Fitting a minibinder to the helices of a sigma factor

A site that mixes greasy patches with acidic and basic side chains poses two problems at once: a binder has to cover the hydrophobic surface without stranding charges beneath it. The target here, an ECF-subfamily RNA polymerase sigma-70 factor from Filimonas, offered such a surface along its helices.

Target sequence: MEAILMQFREGKEEALKRIYSMFATNLLFTARGIVKNEQEAEDIVLDAFSKCWLKRECFETLYKIKCYLYVVIKHACFHYVDKLKTKASSHREIFYISEEADGFVLEHMIKAEMVERIHKEINLLPERARTMLNWLYVDGLSNTQIAQKMQIPVEHVRVNKSRALNQLRQALSGKLA

Starting 71-residue binder: DDDDDDDDDEYDEALAGFSKEERKAARRLLYEIFNIEDGDEDESLMERVRKKRKFLENVYDPLFVNGDDDQ

Backbone model:
Amino acid sequence: MEAILMQFREGKEEALKRIYSMFATNLLFTARGIVKNEQEAEDIVLDAFSKCWLKRECFETLYKIKCYLYVVIKHACFHYVDKLKTKASSHREIFYISEEADGFVLEHMIKAEMVERIHKEINLLPERARTMLNWLYVDGLSNTQIAQKMQIPVEHVRVNKSRALNQLRQALSGKLA
Amino acid sequence: DDDDDDDDDEYDEALAGFSKEERKAARRLLYEIFNIEDGDEDESLMERVRKKRKFLENVYDPLFVNGDDDQ
């Protein structure tokens, strides 16, 4: 934890930067999934961190900081969405939606963390499988382009793709469940 | 619309102990961190989010939803 948390509570800017680096991408992923507006999602995340910074002495664990940040962005995101529909719902409708919003936020958190885990496991695969998955899903290459790069017939790309995905599934077995 | 909503949205009992100047300073500090991170990196924060979303759609969905896709 725990050196970074102590520095954060003491007001050290470097600790804030590290905490920002730990959570900002996943928080923004979650906020963007809710508000459908990139600028607003960024503003919501930055505001959440600013509130967290002001209250820095109140947190006993990094987990509590994470939970606080997600609660703040949840409320801000759904407040923004409700505001687009009606002004009268800013306080009451947000409270009413919060349980469904909790489930939606949790789903996005899980997906964001799964992507990090899957990416790590891809990097541990044998070179051929790792290269195949990067070409297909990061670079977006067509089957024909992959066939040329691998020097195999196009019809074999499907078999190699399926093989790479199965290797990934086996590597992930029991690690995500 | 946006002008009228600011006062309603900024009521937050958790922040009642902090002046407007303190809240503004905290926000300014976060903007500085945000701008430094984006300026020092090849990718902005939002670009990283877009890549994470594309990765989820292109790898996670085939891995756990359908397992095979020509397109």

The binder began with an acidic loop, followed by two helices that carried most of its contacts, and served as the first baseline. All structures and effects on binding came from a model's predictions, and none was measured.

1. The first design changed F to Y at position 55, in the binder's second helix, where the ring had rested against target V115, I118, H119, I122 and V138. Predicted affinity fell sharply. No reliable pose emerged, perhaps because these largely hydrophobic surroundings left the hydroxyl without a partner.

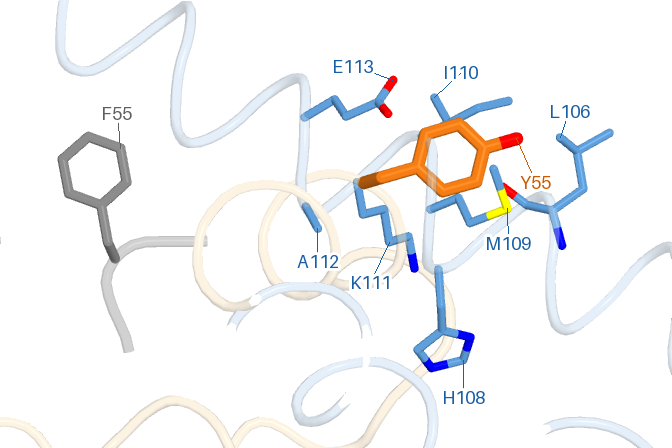
F to Y at position 55, overlaid on the baseline pose with target L106 and H108 through E113, showing the old side chain in gray, the new in orange and the target in blue. In every panel, a dashed line is a polar contact in that particular model; the text counts only contacts that most of the models share.

2. In the first helix, Y to W at position 31 replaced a ring touching target L46. The change was predicted to be strongly deleterious. The model could not place the binder with confidence, and the larger indole may have been hard to accommodate.

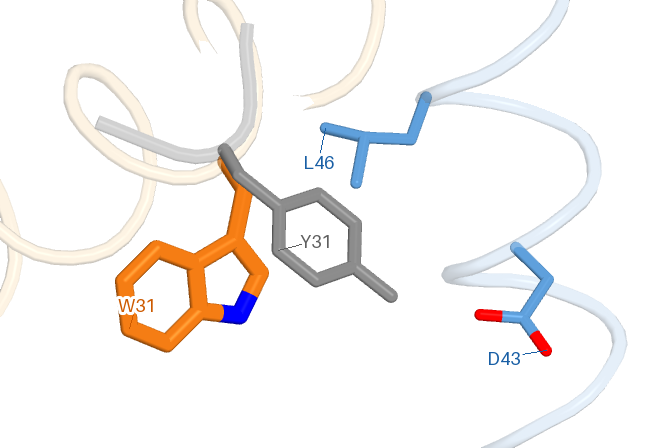
Y to W at position 31, with target D43 and L46.

3. L to I at position 45 altered a second-helix contact with target A24, T25 and L28. This design scored below the baseline. Isoleucine traded T25 for Y20, and binder F18 reached target K55. Branching nearer the backbone probably suited the patch and the helix less well.

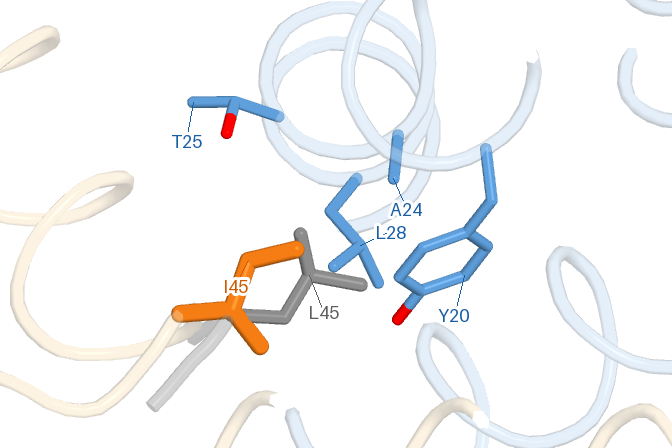
L to I at position 45, with target Y20, A24, T25 and L28.

4. Four changes came together: A to N at position 26, L to D at 30, R to K at 53 and F to Y at 64. Binder A26 had touched target S50 and L54, while L30 sat among target L16, Y20, L46, F49 and S50. Binder R53 and F64 had met target F29 and L176, respectively. The design was expected to be a much weaker binder and had no dependable pose. Burying aspartate in a hydrophobic pocket was the likeliest cause, though it was not tested alone.

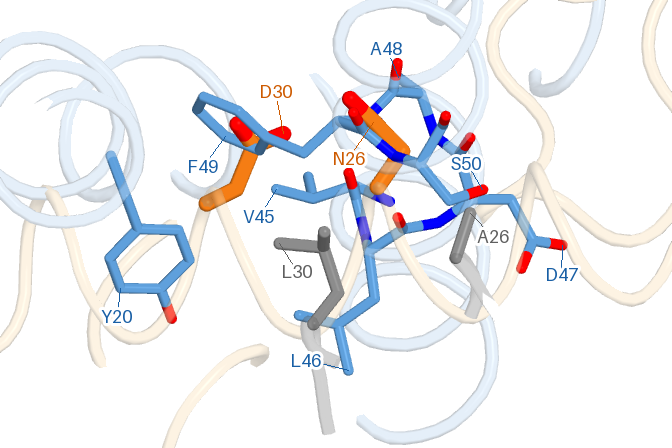
L to D at position 30 and A to N at 26, overlaid on the baseline pose with target Y20 and V45 through S50.

5. E to D at position 37 shortened a loop residue lying against target Y20. The change was predicted to be neutral, and the baseline stayed. Aspartate kept both the charge and the contact, suggesting that length mattered little here.

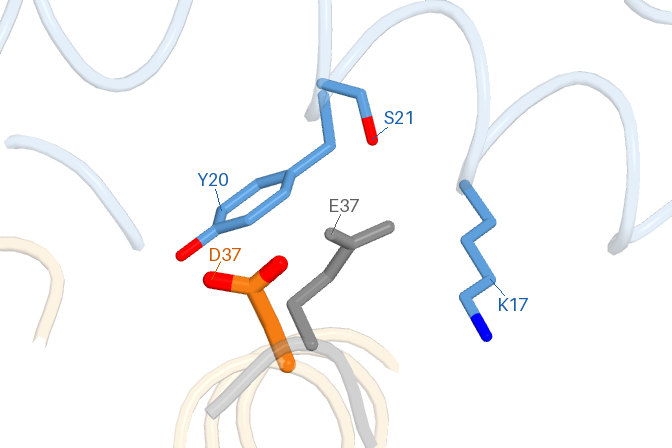
E to D at position 37, with target K17, Y20 and S21.

6. A to V at position 26 enlarged the first-helix methyl group facing target S50 and L54. The design was predicted to bind far worse. Its placement was uncertain, but valine's branched, nonpolar shape may have crowded the target helix.

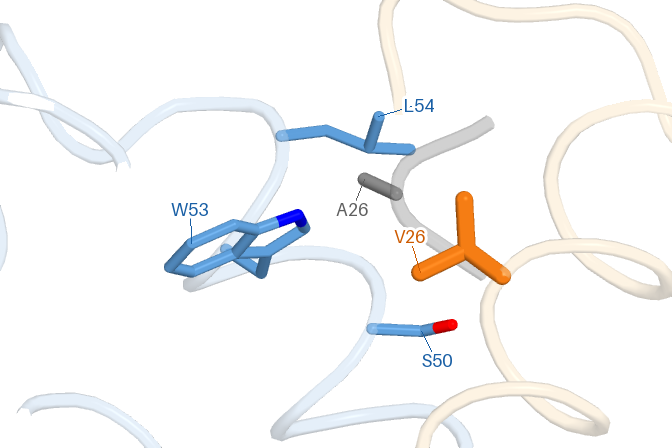
A to V at position 26, with target S50, W53 and L54.

7. This design combined D to Y at position 1, D to S at 9, L to A at 45 and R to M at 50. Neither aspartate had a steady partner, whereas binder L45 covered target A24, T25 and L28, and binder R50 paired with target E38. It scored far below the baseline, without a trustworthy pose. Lost hydrophobic bulk and a lost salt bridge could both have contributed.

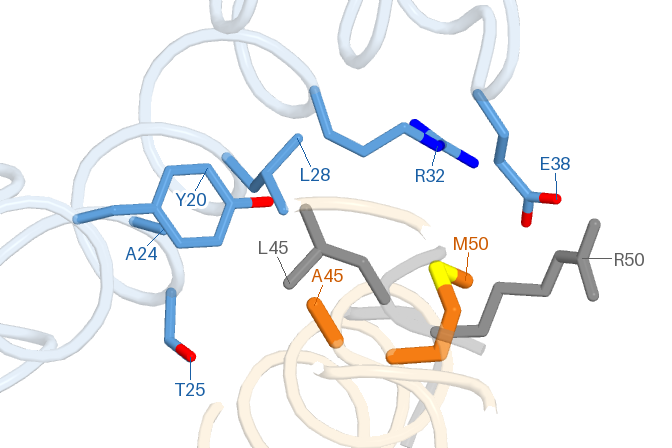
L to A at position 45 and R to M at 50, with target Y20, A24, T25, L28, R32 and E38.

8. V to L at position 49 lengthened a second-helix side chain nestled against target T25, L28 and F29. Predicted affinity fell steeply. The model found no convincing arrangement, possibly because leucine needed more room than this spot offered.

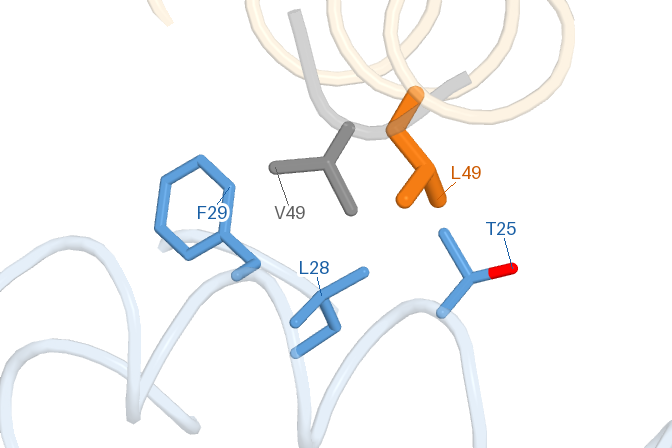
V to L at position 49, overlaid on the baseline pose with target T25, L28 and F29.

9. P to A at position 62 came late in the second helix, where proline's backbone had hydrogen-bonded to target R169. The design was predicted to bind far better and became the baseline. Alanine settled against target L165, and the whole pose shifted. Binder Y11, L15 and R27 gained target H75, L54 and L46, respectively, while binder A26 lost target S50 and binder L29 drew away from target E13 and L16. Proline lacks the amide hydrogen that a regular helix needs, so replacing it plausibly let this one seat more comfortably.

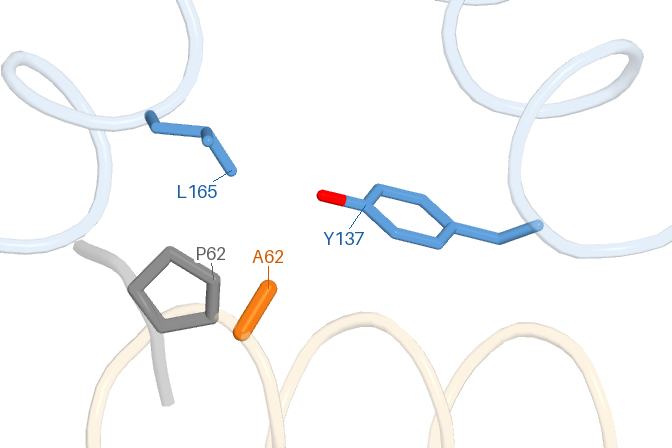
P to A at position 62, with target Y137 and L165.

10. Next came A to N at position 26, R to K at 27, I to L at 33 and D to G at 42. Binder A26 had touched target L54, and binder R27 had paired with target D43 while lying against L46 and D47. Binder I33 had met target E13 and K17, and the loop aspartate had no steady partner. Predicted affinity rose, and all four changes joined the baseline. Asparagine hydrogen-bonded to the side chain and backbone of target S50, lysine bridged both D43 and D47, and leucine added L16. Glycine made no lasting contact, but binder D9 paired with target K51. Better polar pairing probably helped, although no single change could be credited.

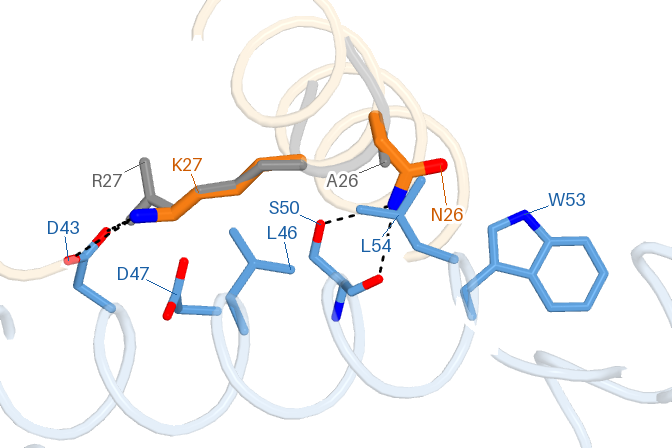
R to K at position 27 and A to N at 26, with target D43, L46, D47, S50, W53 and L54.

11. F to Y at position 34 added a hydroxyl to a first-helix ring surrounded by target L16, K17, Y20 and L46. The change was predicted to be highly deleterious. No clear pose remained, and the pocket may have lacked space or a partner for the polar tip.

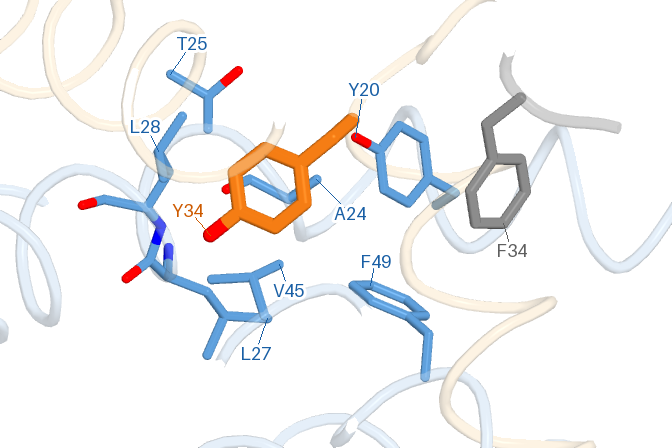
F to Y at position 34, overlaid on the baseline pose with target Y20, A24, T25, L27, L28, V45 and F49.

12. This design carried L to I at position 15, V to T at 49, R to Q at 50 and K to I at 52. In that order, the old residues had touched target K51 and L54, Y20 and A24, E42 through a salt bridge, and T25. It scored level with the baseline and was not kept. I15 added target K55, T49 added T25, and I52 retained T25. Glutamine lost the salt bridge but lay against target L28, E38 and E42, so gains and losses may have cancelled.

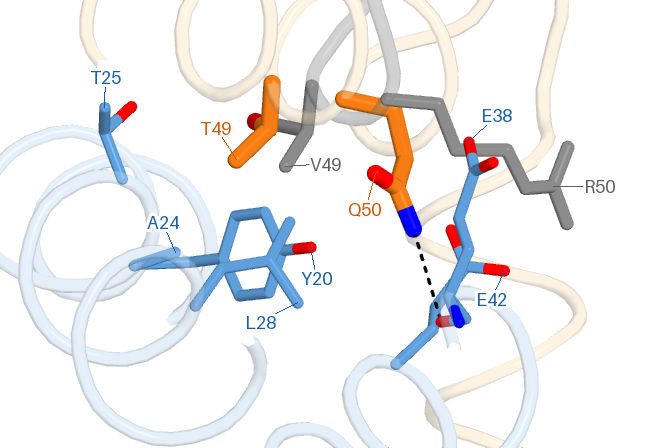
V to T at position 49 and R to Q at 50, with target Y20, A24, T25, L28, E38 and E42.

13. F to Y at position 55 returned, with the original ring now against target I122, L133, N134, Y137 and V138. Predicted affinity was essentially unchanged, and phenylalanine stayed. Tyrosine kept the same neighbors. The shifted site, which included polar N134, perhaps tolerated a hydroxyl that the starting pose could not.

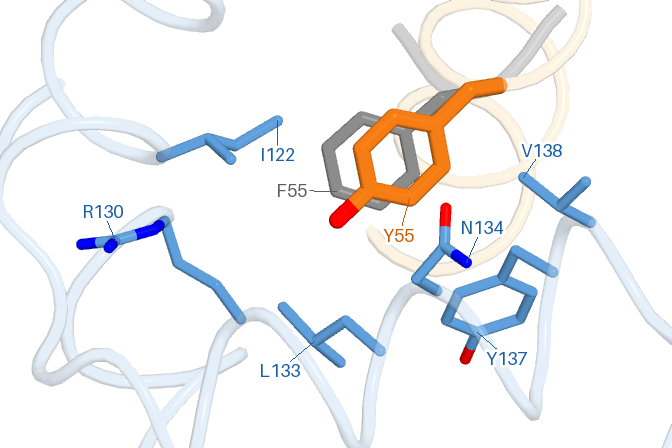
F to Y at position 55, with target I122, R130, L133, N134, Y137 and V138.

14. D to T at position 8 accompanied L to Y at 33, V to I at 49 and R to F at 50. The aspartate had hydrogen-bonded to target H79, and the leucine had touched E13, L16 and K17. The valine had met target Y20 and A24, and the arginine had paired with E42. The design was expected to be a far weaker binder and could not be reliably placed. Added bulk or lost polar contacts might have been responsible, but the effects could not be separated.

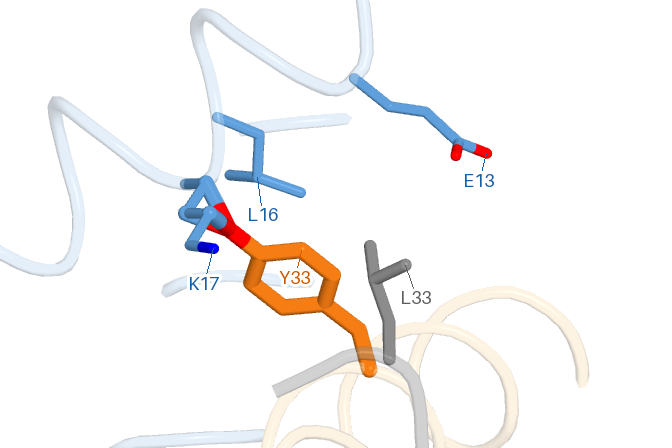
L to Y at position 33, with target E13, L16 and K17.

15. Y to M at position 11 replaced a loop residue with no steady partner. The design was predicted to bind about as well, leaving the baseline in place. Methionine reached target Y68 and V72, but binder M46 lost target E42 and binder L56 lost target F29, possibly offsetting the gain.

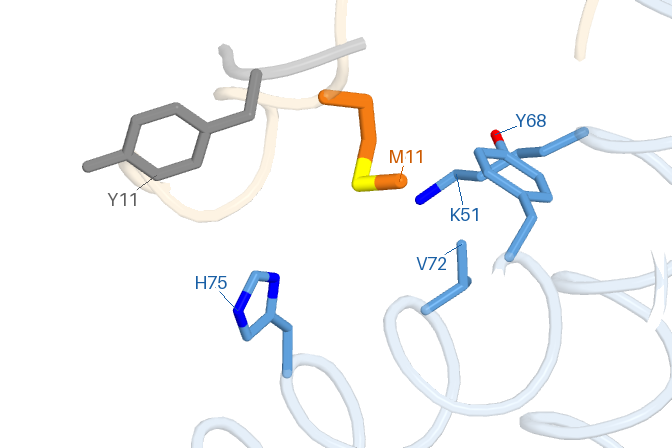
Y to M at position 11, with target K51, Y68, V72 and H75.

16. L to R at position 29 altered a first-helix residue that only grazed target E13. The change was predicted to be neutral and was not adopted. Arginine formed a salt bridge with E13, while binder M46 lost target E42. A charge pair at the rim may have done little more than replace contacts with water.

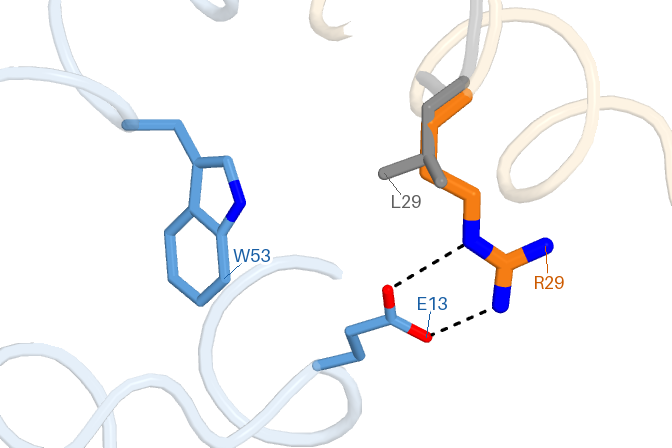
L to R at position 29, with target E13 and W53.

17. A to D at position 14 put an acid where the loop touched target K55. It scored on par with the baseline, which stood. Aspartate formed a salt bridge with K55, perhaps a redundant one, since binder D12 already paired with that lysine.

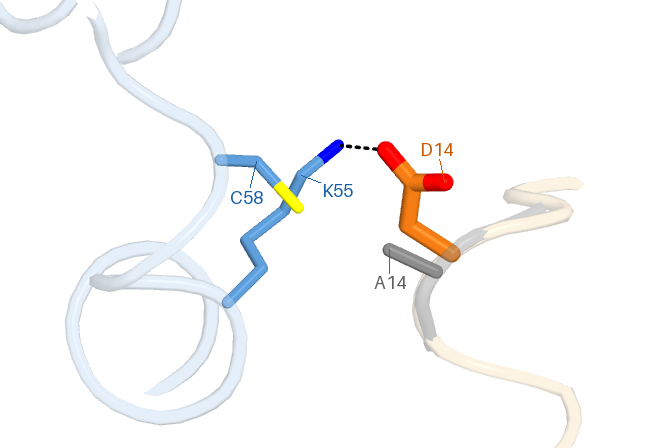
A to D at position 14, with target K55 and C58.

Design 10 was the best overall and was predicted to bind far better than the start. It carried alanine at position 62, together with N26, K27, L33 and G42.

Final binder: DDDDDDDDDEYDEALAGFSKEERKANKRLLYELFNIEDGDEGESLMERVRKKRKFLENVYDALFVNGDDDQ

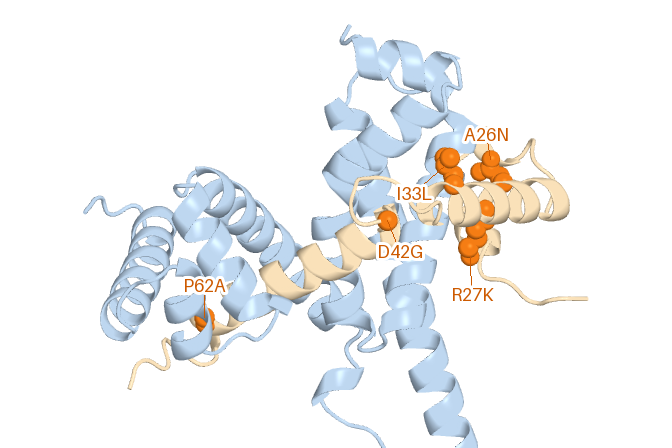
The final complex, with the target in pale blue, the binder in pale orange and the side chains that differ from the start as orange spheres.

The predictions favored two helices with well-fitted hydrophobic faces. On the first, binder L30, L33 and F34 covered the patch around target L16, Y20, L46 and F49. On the second, binder F55, L56, V59, Y60, L63 and F64 covered the surface around target I118, I122, Y137 and L168. Alanine in place of proline at binder position 62 gave the clearest predicted gain.

Around these cores, the favored design matched polar groups: binder N26 with target S50, binder K27 with target D43 and D47, and the acidic loop with target K51, K55 and K83. Extra salt bridges from binder positions 14 and 29 brought no predicted benefit. In the poses tested, the predictions argued against valine at 26, tryptophan at 31, tyrosine at 34, isoleucine at 45 and leucine at 49, and less certainly against a buried charge at 30.